# Reviewing a minibinder against an acyl-ACP thioesterase

The binder covers a surface of strands and loops on an acyl-ACP thioesterase from the Bacteroidota/Chlorobiota group, where aromatic and aliphatic side chains lie among charged ones. All structures and binding effects here are computed estimates that experiments would have to confirm.

Target: MMPYTKNYFVHYFSTDIKRNLRVTSLMKFFEDIAVLQSENLNVGLDYYEKEKCAWVMYKWDVKIYKYPKFMDEIKIITIPNAYKKFYANRLFEVRDKNDELLAEGNSIWIFLNTENKRPKAVPQIFGELYEMNPDAEIINIENPEPPKKITHEKEFQVRYYDIDTNDHVNNVQYVEWALEAIPIEIKNNYLLKRLKTIYKKEVNLGDRIKSHAEIIEKENEIACYHLISNHETEACVIETYWER

Starting binder: DDDDDDRRRRRRRGDDDNEELNDLIDELIDILVALRFGVEDPEDLQKRAIKVVQKVLKVIAKDDDLDEDLIAMAADLVENIQEILASLLKEERR

Computed backbone of the complex, before any changes:
Amino acid sequence: MMPYTKNYFVHYFSTDIKRNLRVTSLMKFFEDIAVLQSENLNVGLDYYEKEKCAWVMYKWDVKIYKYPKFMDEIKIITIPNAYKKFYANRLFEVRDKNDELLAEGNSIWIFLNTENKRPKAVPQIFGELYEMNPDAEIINIENPEPPKKITHEKEFQVRYYDIDTNDHVNNVQYVEWALEAIPIEIKNNYLLKRLKTIYKKEVNLGDRIKSHAEIIEKENEIACYHLISNHETEACVIETYWER
Amino acid sequence: DDDDDDRRRRRRRGDDDNEELNDLIDELIDILVALRFGVEDPEDLQKRAIKVVQKVLKVIAKDDDLDEDLIAMAADLVENIQEILASLLKEERR
């Protein structure tokens, strides 16, 4: 198992009105460090283009214990934990300069043949390059639940700038759409502490999508259940949990 | 001692059943991906999913030493596939 580490600076453009690192910016850092590890092993973007393959996101589970703030330098560690024939498990840790754990990520990715959109077997050489333990177990992520009673809704159109490959919306964009349906009072007065995602159907450039939310206030937290829908199909389901 | 031989046989059976469950998970992922990218008819995928689910249930029922994380992943994949199919096929037909 080969962990990979990179320091990240919390820039003003990655922070919210509270000067906290946005959870969506943190998720983009997770994607960045994962791609950089692959680049350093010579199985990065050029390899994917040549071999007509890609990793597509299946699930996220992200927990935030303490928010990094504007001007902080943080350490992100990514761990290619385990792989099976068609899918892999990648973990993330976020630590401050005192090595205190600030956040964790768990992710499950499916390996895809980009020409026929079918699963592709993870090449054996990946296990060797990442020094993965063949006996390591996938750490499962429970399915997030969709909203039962929609209390809030917003509509968006898939834009050119949402696409990071031909007709493939960046997985973090779905979380941005989900968060837009939450009232600003919650976003201003609460901190997002955990999110889980599952990606079910692709959406295309120019599609009109709806971001649905059910917001449930509990004694010590607010639980939000999100559905991103496209023409009555479920594209992505997200749970977010908020605390004061 | 004789208990050691029984434990080795049970471990081998459990390993074979975990491998079978892994193969079924791979089949569930193939169905899931086909649904996600719309590359096969959802009704054909539903028929295929029913068969795979029956095999998953049989493996789980016959072996109580299966890896609990594999069981959880299989269950979650089945649930996810069923939810996608319900949405795509509009289950109400009356």

The binder's first and third helices supply most contacts. Each candidate is built on the best design so far, the incumbent, and compared with it. Mutated positions are the binder's, and the residues they touch are the target's.

## Candidate 1

The mutations are V to R at position 33, F to Y at 37, L to E at 77 and E to Y at 79. V33 packs against I110, R118 and P119, F37 against L112, K117 and E202, and L77 against Y58; E79 hydrogen-bonds to N143.

The candidate scores far below the incumbent, with no reliable pose. Putting charges into the hydrophobic contacts at 33 and 77 is a plausible cause.

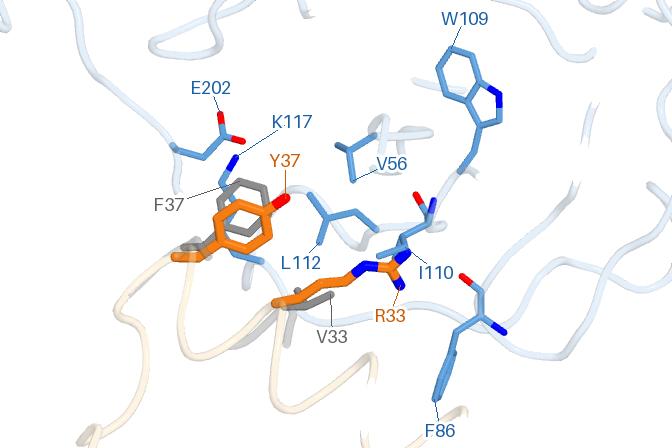
F to Y at 37 and V to R at 33 near target I110, L112 and K117, overlaid on the incumbent's pose, with old side chains gray, new ones orange and target residues blue. Here and below, any dashes link polar atoms that lie close in one sampled model; only those that persist from model to model count as bonds in the text.

## Candidate 2

F to Y at position 37, beside L112, comes with V to T at 56, D to N at 67 and D to N at 76. The binder's V56 has no steady contact, D67 lies near the like-charged E137, and D76 forms a salt bridge with K59 and hydrogen bonds with N140 and N143.

Predicted affinity is much lower, and no placement is convincing. Neutralizing D76 removes its charge pairing, which may be responsible.

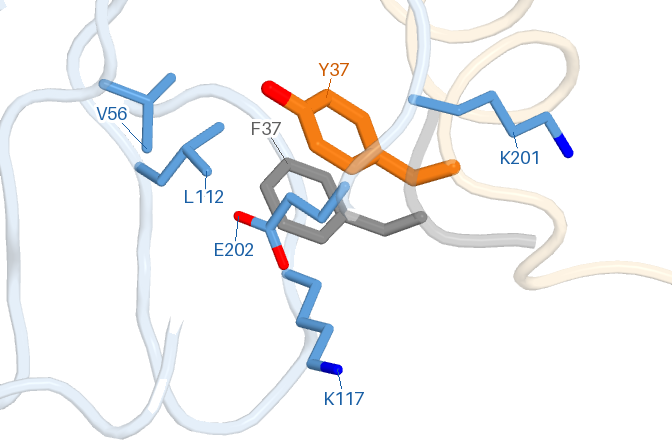
F to Y at 37, with target L112, K117 and E202.

## Candidate 3

This candidate takes F to R at position 37, G to E at 38, D to R at 67 and D to H at 76. G38 grazes K201, while the others face L112, E137 and K59, respectively.

It comes out far behind in the prediction, without a dependable pose. The K59 partner is again missing, and arginine at 37 could repel K117.

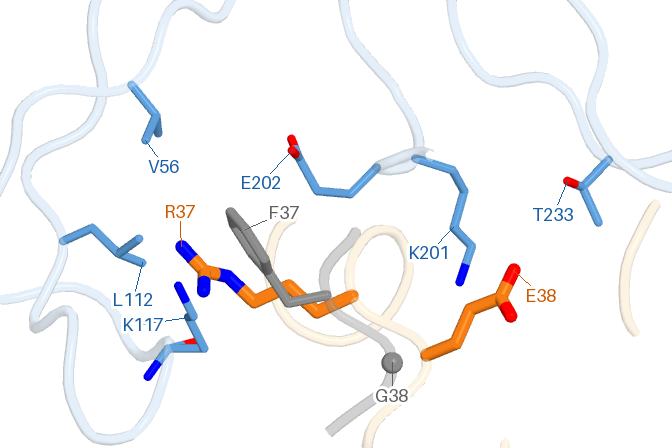
F to R at 37 and G to E at 38, overlaid on the incumbent's pose near target K117, K201 and E202.

## Candidate 4

The mutations are N to M at position 18, N to H at 22 and S to E at 87. N18 has no steady contact, N22 brushes K84 and Y87, and S87 hydrogen-bonds to the E232 backbone.

The set is predicted to strengthen binding and becomes the incumbent. H22 packs on K84 and hydrogen-bonds to E137, which M18 grazes, and the binder's D69 gains a bond to the N140 backbone. These additions may outweigh placing E87 near the like-charged E234.

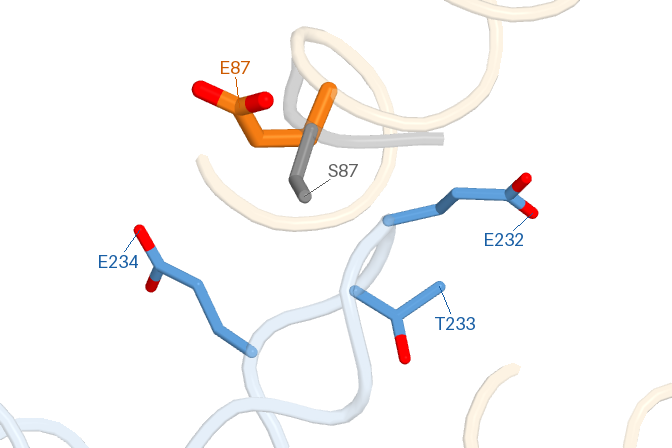
S to E at 87, with target E232, T233 and E234.

## Candidate 5

Here the mutations are D to K at position 26, R to Y at 48 and D to L at 76. D26 rests against K85 and F86, R48 lies near R118, and D76 pairs with K59.

Predicted affinity falls sharply, and the pose is uncertain. Leucine cannot replace the polar side-chain bonds of D76, and lysine at 26 may repel K85.

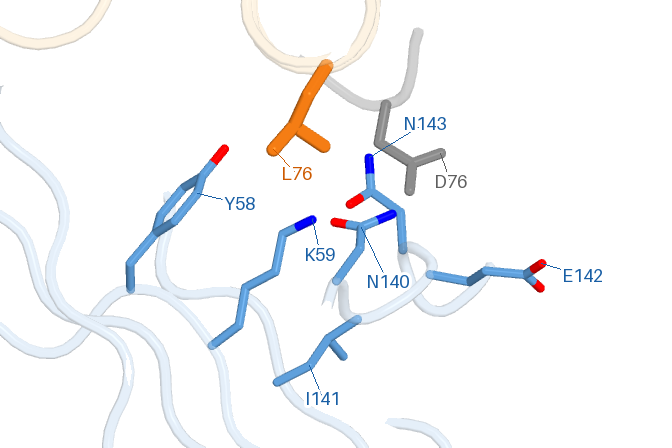
D to L at 76, with target K59, N140 and N143.

## Candidate 6

F to I at position 37 joins E to D at 40 and E to D at 91. F37 packs on L112, K117 and E202, E40 pairs with R118, and E91 skims E232.

This scores well below the incumbent. I37 only grazes K201, neither aspartate holds a contact, and the binder's V33 leaves I110. The smaller side chains probably cannot reach their former partners.

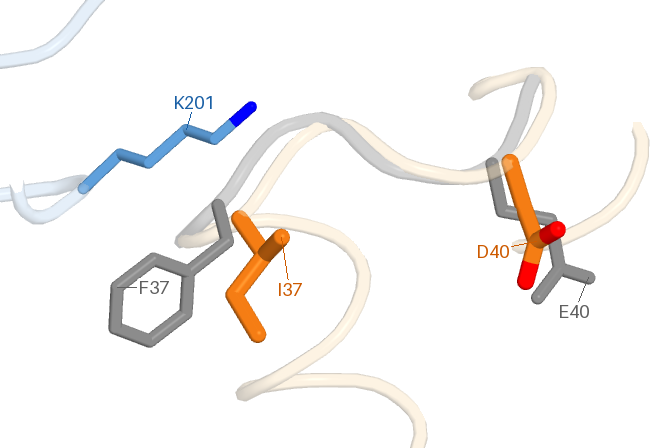
F to I at 37 and E to D at 40 near target K201, with the incumbent overlaid on the new pose.

## Candidate 7

The mutations are I to R at position 25, D to A at 30 and E to N at 79. I25 packs on Y87, D30 touches P119 and pairs with R118, and E79 bonds to N143.

The candidate comes out far behind, and its predicted pose shifts. R25 hydrogen-bonds to Y87, A30 keeps only P119, and N79 loses contact. The binder's H22 and L35 also lose hydrogen bonds, suggesting a cost spread across the interface.

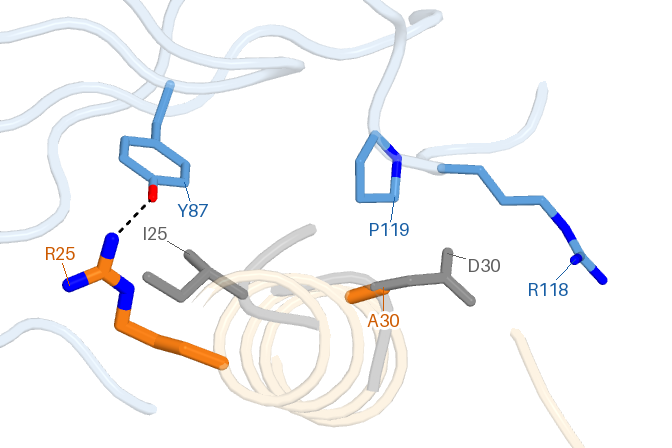
D to A at 30 and I to R at 25, with target Y87, R118 and P119.

## Candidate 8

This candidate carries G to A at position 38, D to E at 67, A to I at 72 and E to R at 87. G38 has no steady contact, D67 rests on E137, A72 brushes N140, and E87 lies near E234.

Predicted affinity is lower. R87 gains a salt bridge with E234, but E67 sits near the like-charged E137, and the hydrogen bonds from H22 to E137 and D69 to N140 disappear. Those losses may outweigh the new bridge.

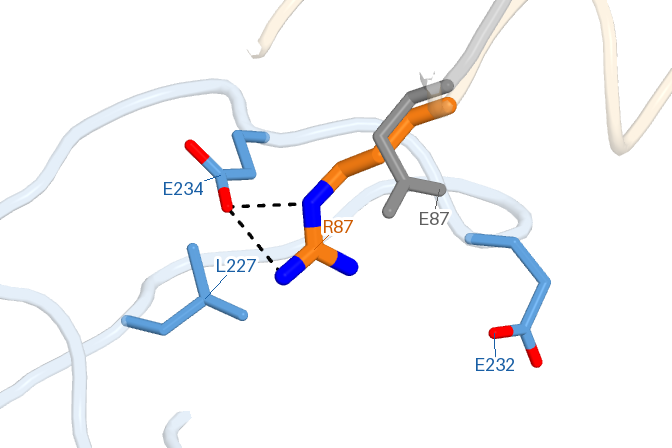
E to R at 87, with target E232 and E234.

## Candidate 9

The mutations are R to Q at position 48, D to N at 67 and N to E at 80. R48 neighbors R118, D67 touches E137, and N80 packs on I198.

They are predicted to weaken binding greatly, leaving no trustworthy pose. A charge pressed against hydrophobic I198 is one possible explanation.

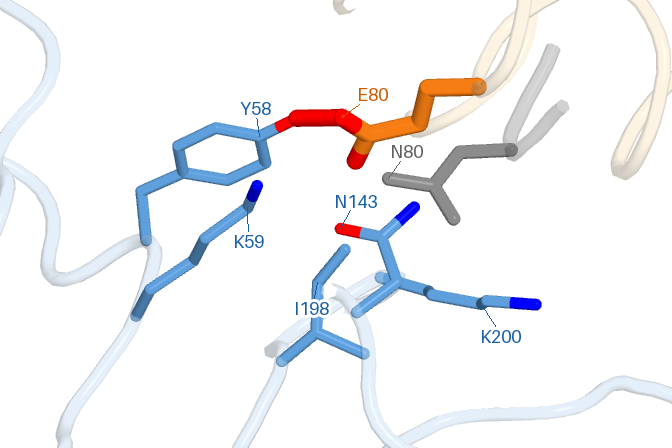
N to E at 80, with target Y58, N143 and I198.

## Candidate 10

V to Q at position 33 accompanies D to Y at 69, M to S at 73 and D to H at 76. V33 packs on I110, D69 bonds to N140, M73 packs on Y87 and I138, and D76 pairs with K59.

The design scores far below the incumbent and has no settled placement. It likely sacrifices both hydrophobic packing and polar anchoring.

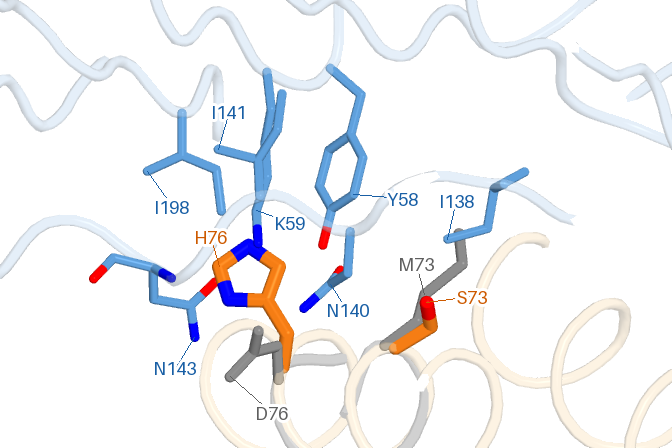
D to H at 76 and M to S at 73, overlaid on the incumbent's pose near target K59, I138 and N140.

## Candidate 11

The mutations are D to V at position 30, F to Y at 37, N to T at 80 and R to Q at 94. D30 pairs with R118, F37 packs on L112, K117 and E202, N80 touches I198, and R94 has no steady contact.

Predicted affinity is higher, and this becomes the incumbent. Y37 keeps the ring's packing, reaches H168 and hydrogen-bonds to E202. V30 trades its salt bridge for packing on F86, while T80 keeps I198 and bonds to N143. Any of these could contribute. Tyrosine's fit suggests that its companion mutations set back candidates 1 and 2.

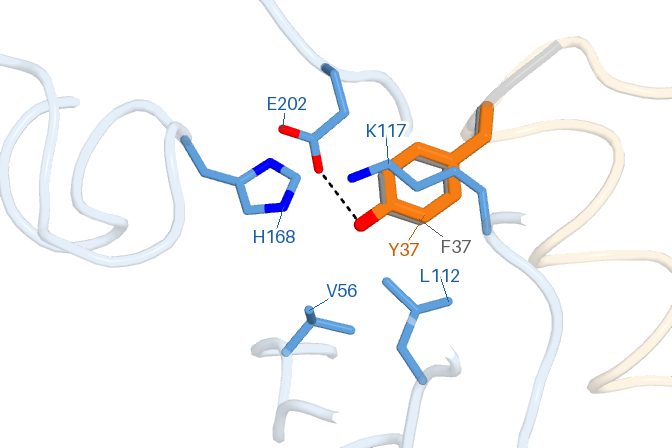
F to Y at 37, with target L112, K117, H168 and E202.

## Candidate 12

This candidate has I to Q at position 29, R to Y at 36 and E to D at 87. I29 packs on I110, and E87 now bonds to the E234 backbone. R36 bonds to the M57 backbone, packs on K200 and pairs with E202.

It comes out far behind in the prediction, with no credible pose. Tyrosine cannot supply arginine's charge, and glutamine probably suits I110 poorly.

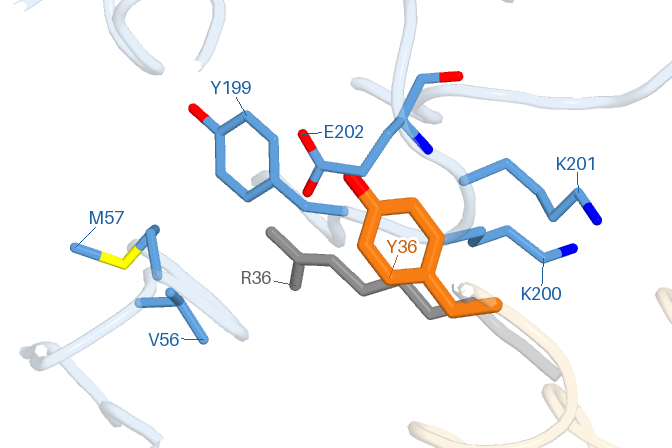
R to Y at 36, overlaid on the incumbent's pose near target M57, K200 and E202.

## Candidate 13

The mutations are L to Q at position 32, R to P at 36, Y to N at 37 and L to F at 70. L32 packs on Y58, R36 and Y37 both engage E202, and L70 skims Y87 and E137.

Predicted affinity is far lower, and the binder cannot be placed reliably. Key side chains vanish together, and proline may also distort the first helix.

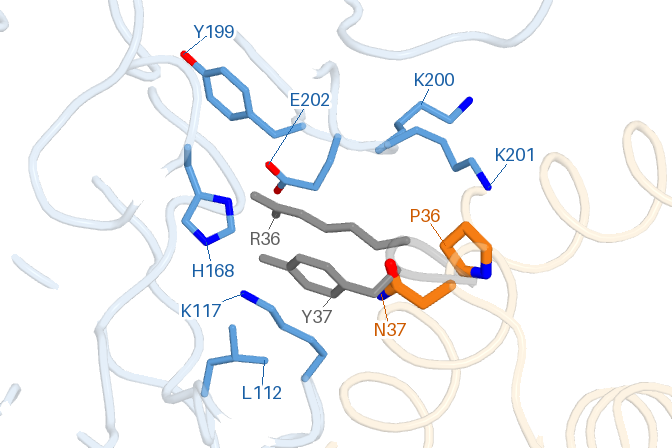
Y to N at 37 and R to P at 36, overlaid on the incumbent's pose near target L112, K200 and E202.

## Candidate 14

L to P at position 70 comes with A to R at 72, E to D at 79 and E to Q at 87. L70 brushes Y87 and E137, A72 touches N140, E79 bonds to N143, and E87 bonds to the E234 backbone.

The prediction is about level, so the incumbent stays. P70 packs on E137, R72 retains N140, and Q87 bonds to the E232 backbone, while D79 only grazes N143. Small gains and losses may cancel.

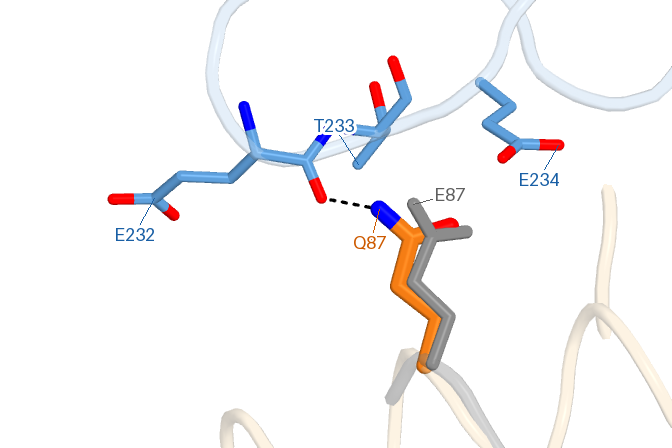
E to Q at 87, with target E232, T233 and E234.

## Candidate 15

The mutations are I to V at position 29, E to R at 43 and M to F at 73. I29 packs on I110, E43 has no steady contact, and M73 touches Y87 and I138.

Predicted affinity is essentially unchanged, and the incumbent remains. V29 packs on Y87 and I110, and F73 additionally reaches Y58, I108 and N140. The contacts do not explain why this broader packing brings no gain.

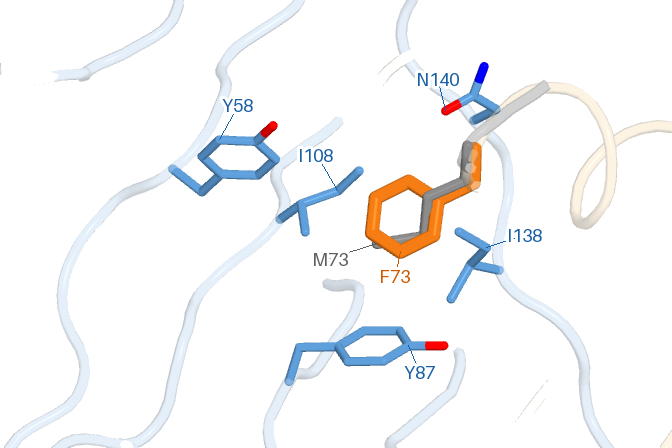
M to F at 73, with target Y58, Y87, I108 and I138.

## What this target wants

The best design is candidate 11, which also carries candidate 4's mutations and scores above the start with a confidently predicted interface.

Final binder: DDDDDDRRRRRRRGDDDMEELHDLIDELIVILVALRYGVEDPEDLQKRAIKVVQKVLKVIAKDDDLDEDLIAMAADLVETIQEILAELLKEERQ

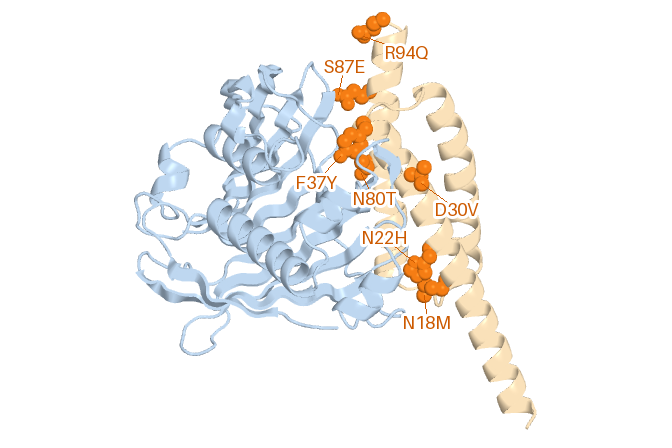
The final complex, with the target pale blue, the binder pale orange and side chains that differ from the start as orange spheres.

Mutations always came in groups, so individual preferences are inferences. The predictions favor hydrophobic binder residues at 25, 29, 32, 33, 73 and 77, covering the target's Y58, Y87 and I110. They favor an aromatic ring at 37, with tyrosine able to bond to E202, and a small neutral residue at 80 against I198.

Around this core, they favor keeping the binder's R36 paired with E202, E40 with R118 and D76 with K59, along with the hydrogen bonds from H22 to E137 and D69 to N140. Position 87 appears more permissive.

Avoid polar or charged replacements in the hydrophobic core, and avoid shortening the side chains at 37 and 40 together. Every candidate that replaces V33, R36 or D76 loses a reliable pose, and an extra salt bridge or broader packing does not by itself ensure higher predicted affinity.